The target is a phosphohydrolase from Eubacteriales.

Target sequence: MDRIQKIKEDPFYKECLTLNGDRERDRLFCRHDFQHMLEVSQISYNMIAGTGSLDEFAAKEGLPGVTGASEVIFAAGLLHDIGRWRQYDTGEDHALAGAVMARPVLERAGFQKEEIKAITSAIGDHRRAGPGSSFLGRVLCLADDLSRPCGTCNVRLDCYKYEYMETIRERSRHGSLPDVG

Starting binder sequence: QASDFSEATLRRYYGLLWALASNGDLEAFFAALDDEDDDDDAGAHGFWDPETVISAAERAFSPEQIEAIRRR

Backbone model:
Amino acid sequence: MDRIQKIKEDPFYKECLTLNGDRERDRLFCRHDFQHMLEVSQISYNMIAGTGSLDEFAAKEGLPGVTGASEVIFAAGLLHDIGRWRQYDTGEDHALAGAVMARPVLERAGFQKEEIKAITSAIGDHRRAGPGSSFLGRVLCLADDLSRPCGTCNVRLDCYKYEYMETIRERSRHGSLPDVG
Amino acid sequence: QASDFSEATLRRYYGLLWALASNGDLEAFFAALDDEDDDDDAGAHGFWDPETVISAAERAFSPEQIEAIRRR
């Protein structure tokens, strides 16, 4: 997961998270901060690796091999909402803006051309996961819904999220889910 | 938005998404979703409305799979 650490430390990525936070400082729920991005990443990985295989995923997305597949999934989740501040400021679609903005971050982190294409396509598709959307983009869309607020929005919804996140933590302790932070 | 749907509908929706994330056949679910005649552009709350997702899942999964989801 070395490339994921490079994304987390990337100055432009950090700037985008700060810009999201500035526009959302009055929100009690649905903030697009690092914790949100990490939860979407963890849920997405669990859906792909837990219910299928990383080998099939890598083939489906046209990746150079399975070795980087987990980093592809986590990069997509961590970057998918970096364009939110642009949407607040200009009305621009944050998925399309985010796909463009993610490319230089991915290049600096050392992702390969095929990996960057899969990640940016998924980010661009994550709001419009209809026919023709990438598989990873559809997974991001579901994972985003699963990451919806707990505790402060609706007590009963907290029960679903809490139970699911405990499952993810348990899989991480048994080595079936990467721990990225 | 989420406030536009009944608590019962939201509970089924999130329970179903949780079951899909844990045990589901994502390709079968996406194929069933493609057969729905809905176009959802909702930005902050995702792609699909909960009733569309529930309908697609009920078409994609056997009664036994649906019962397993409900037992959770």
């Amino acid at each position: 997961m070395d490339r994921i650490q490079k994304i987390k430390e990337d100055p432009f990525y950090k700037e985008c998270l700060t810009l999201n936070g500035d526009r959302e400082r009055d929100r009690l729920f649905c903030r697009h901060d690092f914790q949100h991005m990490l939860e979407v990443s963890q849920i997405s990985y669990n859906m792909i690796a837990g219910t299928g295989s990383l080998d099939e995923f890598a083939a489906k997305e046209g990746l150079p091999g399975v070795t980087g597949a987990s980093e592809v999934i986590f990069a997509a989740g961590l970057l998918h909402d970096i364009g939110r501040w642009r949407q607040y400021d200009t009305g621009e679609d944050h998925a399309l803006a985010g796909a463009v903005m993610a490319r230089p971050v991915l290049e600096r982190a050392g992702f390969q051309k095929e990996e960057i294409k899969a990640i940016t396509s998924a980010i661009g598709d994550h709001r419009r996961a209809g026919p023709g959307s990438s598989f990873l983009g559809r997974v991001l869309c579901l994972a985003d819904d699963l990451s919806r607020p707990c505790g402060t929005c609706n007590v009963r919804l907290d029960c679903y999220k809490y139970e699911y996140m405990e499952t993810i933590r348990e899989r991480s302790r048994h080595g079936s889910l990467p721990d990225v932070g | 938005q989420a406030s536009d749907f009944s608590e019962a509908t939201l509970r089924r929706y999130y329970g179903l998404l949780w079951a899909l994330a844990s045990n589901g056949d994502l390709e079968a679910f996406f194929a069933a979703l493609d057969d729905e005649d809905d176009d959802d552009d909702a930005g902050a709350h995702g792609f699909w409305d909960p009733e569309t997702v529930i309908s697609a899942a009920e078409r994609a999964f056997s009664p036994e799979q649906i019962e397993a989801i409900r037992r959770r």

Every structure and outcome here comes from computation, and nothing has been measured at the bench.

The first variant carries G15D, S22V, L26E and E27D, and is expected to bind less avidly than the starting binder, which serves as the reference. In the reference, binder L26 packs on target M47 and F135, and binder E27 forms a salt bridge with target K60. The variant cannot be placed confidently on the target. A carboxylate on that hydrophobic patch is a plausible cause, though the shorter acid at 27 or the two helix 1 substitutions may contribute.

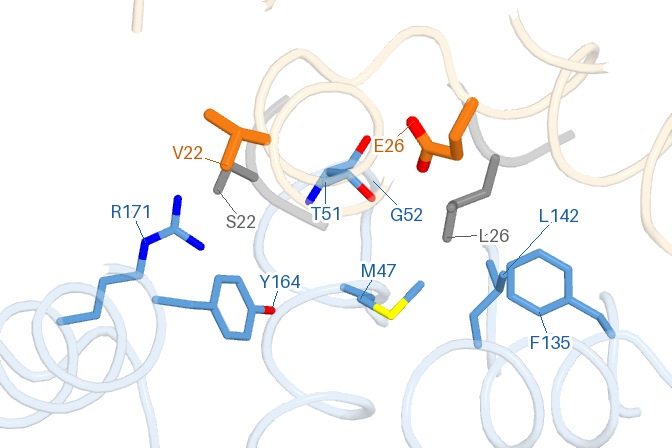
L26E and S22V near target M47, T51, F135 and Y164, with old side chains gray, new ones orange and target residues blue. Dashes in these pictures mark polar contacts in a single prediction; the text goes by what most predictions agree on, which may be fewer bonds.

For Y14L, L16K, W18F and D40Y, the predicted effect on binding is a loss. In helix 1 of the reference, Y14 rests on target L157 and W18 on target Y164, while binder positions 16 and 40 have no steady contact. Both contacting side chains shrink, but with no reliable pose for the variant, the loss cannot be assigned to either.

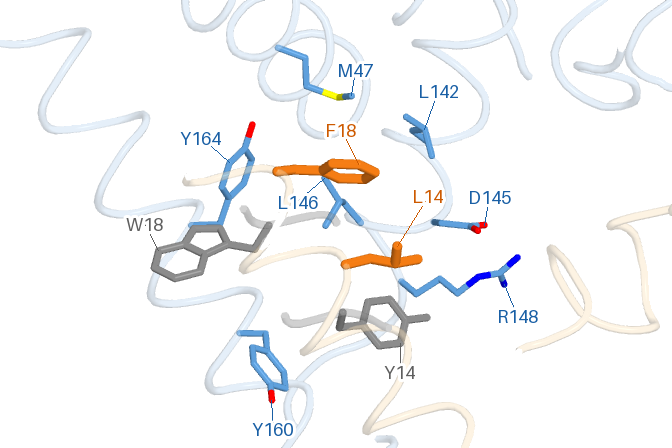
W18F and Y14L beside target L142, L146, Y160 and Y164.

Versus the reference, the variant with E7Q and Y14S is predicted to be the weaker binder. Glutamine removes the charge that pairs binder E7 with target R156, and serine removes the ring lying against target L157. Either could matter, and the modelled complex is too uncertain to separate them.

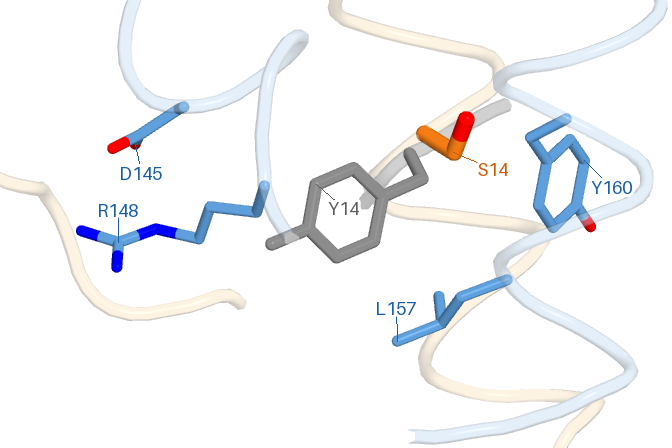
Y14S with target D145, R148, L157 and Y160.

The binder with R11V, A21N, G24Q and L26W should, by prediction, hold the target less tightly than the reference. Valine removes a positive charge near target R156, which looks helpful in principle. However, binder A21 and L26 both pack on target M47, where a polar amide and a bulky indole may fit poorly. No dependable pose emerges to test that reading.

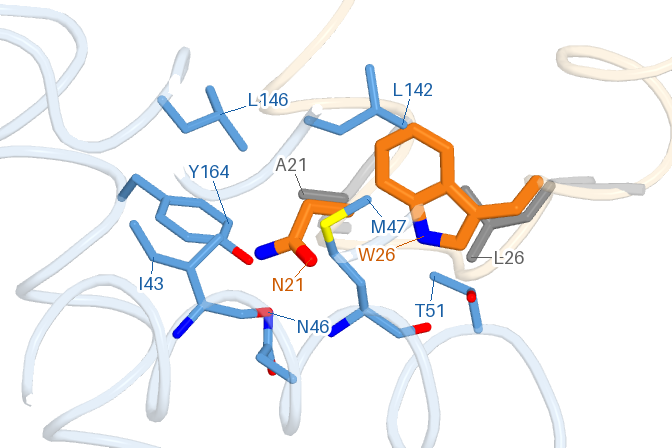
L26W and A21N around target M47, T51, L142 and Y164.

The computed binding call for D41Q with G43Q is essentially no change, and the reference stays. Both positions lie in a binder loop with no steady target contact, which is consistent with a neutral result, although the variant's placement is uncertain.

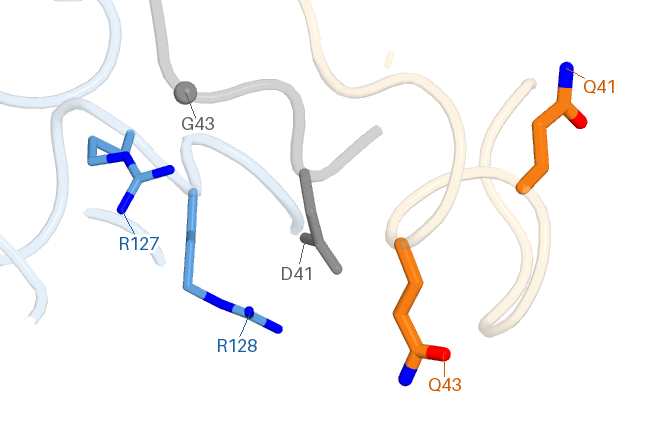
G43Q and D41Q near target R127 and R128.

Against the reference, the variant combining Y13G, L17K, W18Q and W48D is predicted to be the stronger binder, and it becomes the new reference. Binder L17 packed on target L142 and L146. The lysine keeps the L142 contact and adds a salt bridge to target D145, though it sits near the like charge of target R156. Its hydrocarbon stem and charged tip suit a spot where a leucine neighbors an acid.

Meanwhile, Y13G gives up a hydrogen bond to target D145, and W18Q trades packing on target Y164 for glancing contacts. W48D leaves target A129 and makes a backbone hydrogen bond with target Y160. The pose shifts, moving binder Y14 from target L157 to L146 and parting binder A21 from target Y164. The salt bridge is an attractive explanation, but the gain belongs to the substitutions as a set.

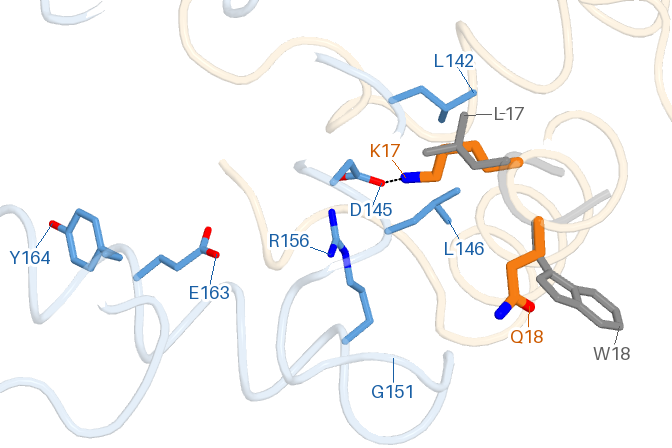
L17K and W18Q among target L142, D145, L146, R156 and Y164.

With L10F, R11N, K17R and E27F, the binder is expected to bind far less avidly than the reference, and it has no trustworthy pose. In the reference, binder L10 and R11 pack on target Y160 and C153. Arginine keeps the charge at binder position 17 but changes its shape, while phenylalanine at 27 cannot form the salt bridge to target K60. Any of these changes could be responsible.

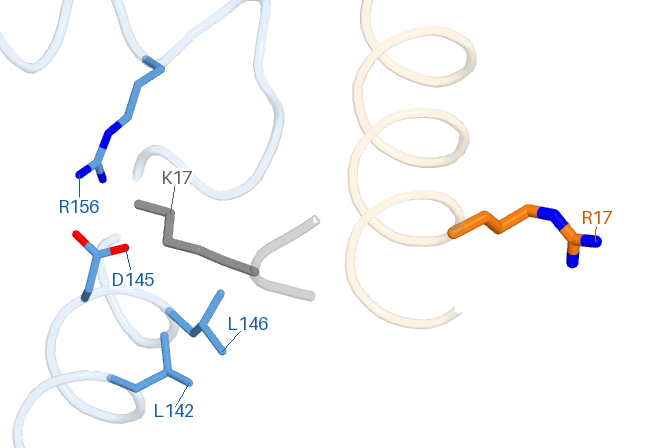
K17R beside target L142, D145, L146 and R156.

The prediction for Y14S, K17N, G43E and D48V is a large loss of binding. Binder Y14 packs on target L146 and hydrogen bonds to the backbone of target G151, contacts probably beyond the reach of serine. Asparagine at 17 has no charge to offer target D145. These are reasonable suspects, but the two loop substitutions come with them and the variant's position is unresolved.

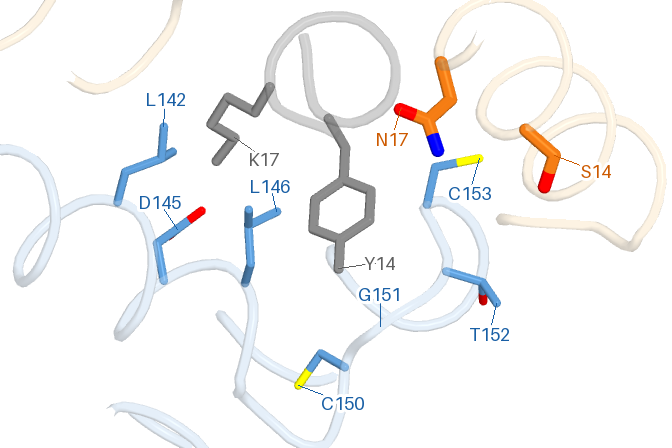
K17N and Y14S near target L142, D145, L146 and G151.

Compared with the reference, the variant with Y14D and A21L is predicted to be a much weaker binder. Aspartate puts a charge where the tyrosine ring met target L146, and leucine adds bulk where a single methyl group met target M47. Burying a charge and crowding the interface are both possible costs, and no convincing complex is available to distinguish them.

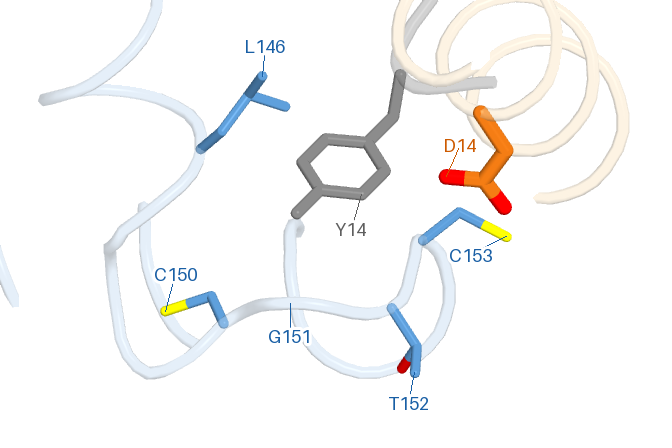
Y14D facing target L146, C150, G151, T152 and C153.

The binder with A2L and S3R should bind more avidly than the reference, according to the prediction, and both substitutions are carried forward. Neither position, in the binder's N-terminal loop, touches the target steadily before or after. The contacts do not explain this gain.

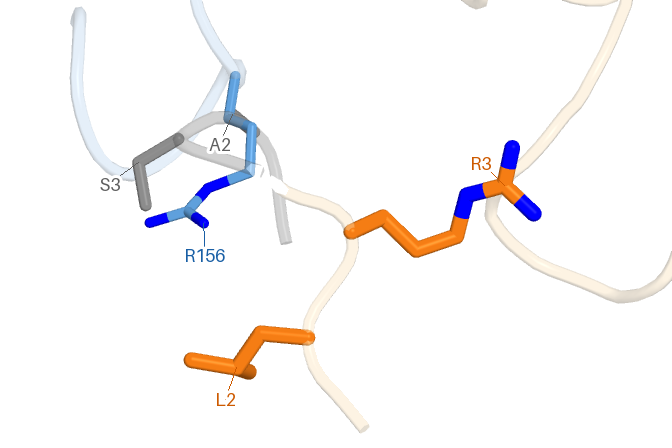
A2L and S3R with target R156.

For L10T, Y14L, A21F and E27Y, the computed outcome is a steep loss of binding, with no settled pose. Leucine at 14 lacks the hydroxyl for a hydrogen bond to the backbone of target G151, and tyrosine at 27 removes the charge paired with target K60. Binder A21, against target M47, is again enlarged. All three replacements of this alanine occur in losing variants, which suggests limited room, though none is tested alone.

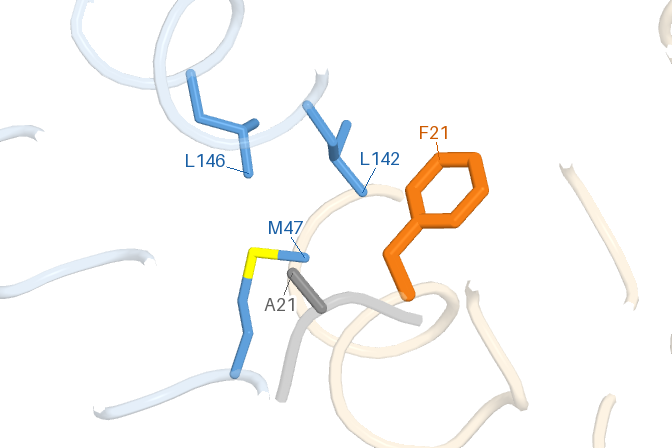
A21F against target M47, L142 and L146.

Relative to the reference, the variant with D4N and L33I is predicted to bind more strongly, and it takes over as the reference. Binder position 4 stays clear of the target. In helix 2, I33 grazes target A129, where the leucine had no steady contact, and elsewhere binder L10 gains packing on target L157. That extra hydrophobic contact may help, but it cannot be traced to one substitution.

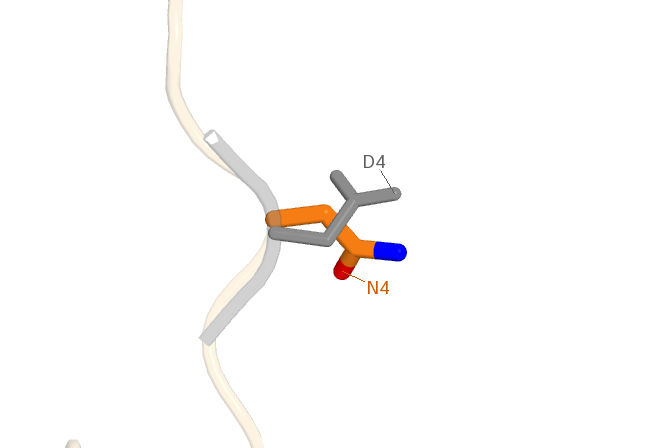
D4N, with no target residue close enough to be drawn.

The binder with F5Y and Y14L is expected to bind much less avidly than the reference. Binder position 5 has no steady contact, whereas Y14 now packs on target L146, Y160 and K161 and hydrogen bonds to the L146 backbone. Leucine cannot make that side-chain bond, and the variant finds no confident placement. The lost contacts may matter in this particular sequence, but they do not show that tyrosine is required.

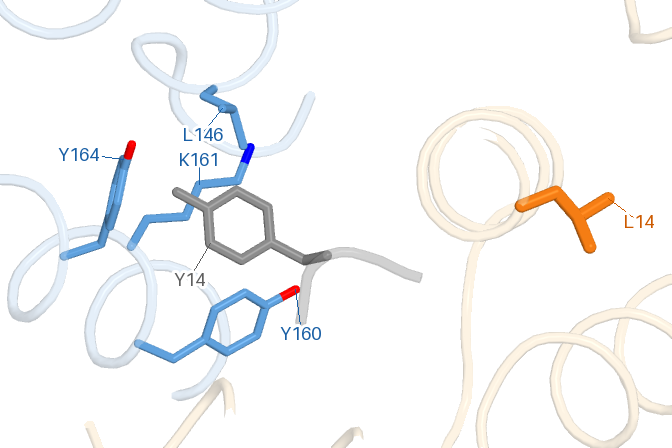
Y14L among target L146, Y160, K161 and Y164.

The predicted effect of E7D, A31P, I54L and A60Y is a large drop in binding. Of these binder positions, only A31 touches the target, brushing R138, so direct contacts explain little. Proline lacks a backbone NH and could distort helix 2, which carries binder L26, E27 and F30. Without a reliable pose, this remains an inference.

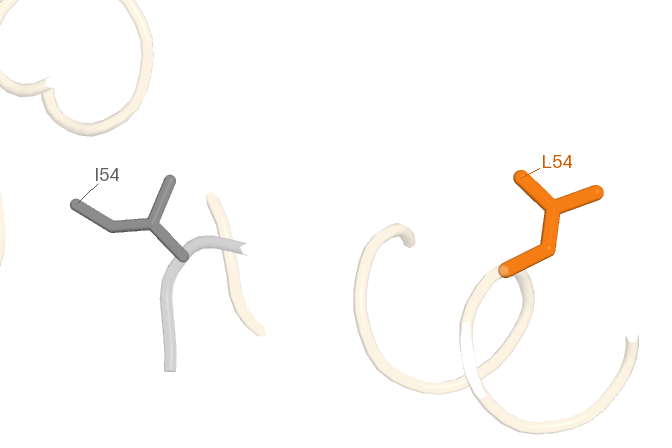
I54L, with no target residue near enough to be shown.

Versus the reference, the variant with S22A and D39E is computed to be a far weaker binder. Binder S22 lightly touches target N46, G50, T51 and Y164, and alanine retains only the T51 contact. Binder position 39 remains out of contact. The pose shifts: binder F30 gains a backbone hydrogen bond with target R138, but binder Y14 loses its packing on target Y160 and K161, and binder Q18 leaves target Y164. The serine may help seat helix 1, although D39E could share the blame.

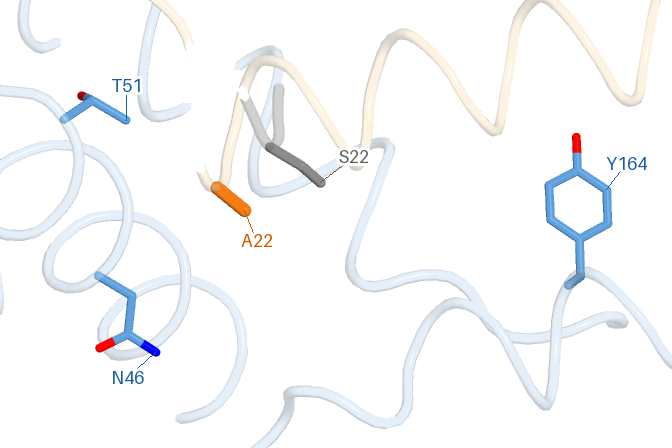
S22A near target N46, T51 and Y164.

The binder with F5Y, Y14L, D35E and I66L is predicted to bind more avidly than the reference, and replaces it. Of the contacts made by binder Y14, leucine keeps only the packing on target K161, while binder H45 gains packing on target C141. Binder positions 5, 35 and 66 have no steady contact. F5Y and Y14L alone gave a large predicted loss, so adding D35E and I66L reverses the result, for reasons the contacts leave unclear. Evidently the effect of a substitution can depend on residues away from the interface.

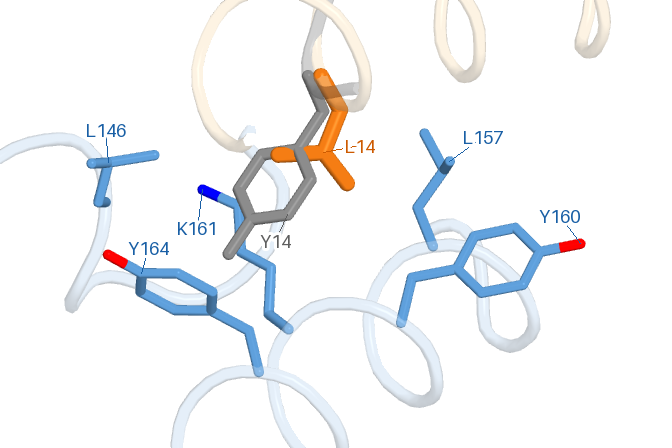
Y14L beside target L146, L157, Y160, K161 and Y164.

For E7D, Q18W, F30W and G43Q, the computed binding call is a large loss, and the reference stands. Binder F30 nestles among target F135, R138, V139 and L142, where tryptophan may be too big. Aspartate shortens the acid that pairs with target R156, and Q18W restores a bulky ring beside target Y164. The variant cannot be positioned with confidence, so no single cause is established.

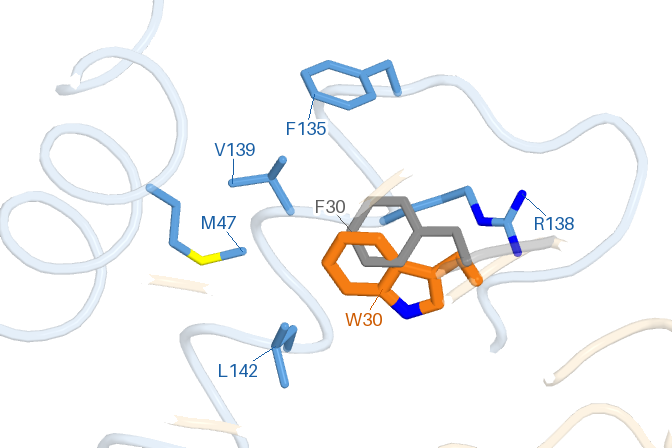
F30W among target M47, F135, R138, V139 and L142.

The best design overall carries A2L, S3R, D4N, F5Y, Y13G, Y14L, L17K, W18Q, L33I, D35E, W48D and I66L. It is predicted to bind far better than the starting binder, and its interface is modelled with confidence.

Final binder sequence: QLRNYSEATLRRGLGLKQALASNGDLEAFFAAIDEEDDDDDAGAHGFDDPETVISAAERAFSPEQLEAIRRR

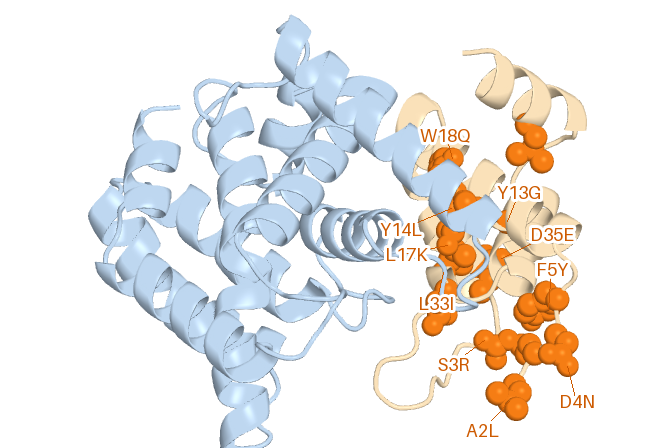
The whole final complex, with the target pale blue, the binder pale orange and side chains that differ from the start as orange spheres.

For this target, the predictions favor a hydrophobic core flanked by complementary charges. The core uses a small residue at binder position 21, leucine at 26 and phenylalanine at 30, together covering target M47, F135, V139 and L142. Binder H45 and F47 extend it from the loop onto target C141. Around it, binder K17 pairs with target D145, while the binder's acidic E7, E27 and D34 pair with target R156, K60 and R138, respectively. Along helix 1, binder L10, R11, L14 and Q18 meet target L157, Y160, K161 and Y164. Position 14 accommodates tyrosine or leucine, depending on the rest of the sequence.

The predictions weigh against small polar residues at binder position 14, larger ones at 21, charge or extra bulk at 26, tryptophan at 30 and proline in helix 2. They also favor keeping binder S22 and the length and charge of E7, K17 and E27. Because every variant combines substitutions, these are preferences inferred from groups, and each would need a single substitution to confirm it.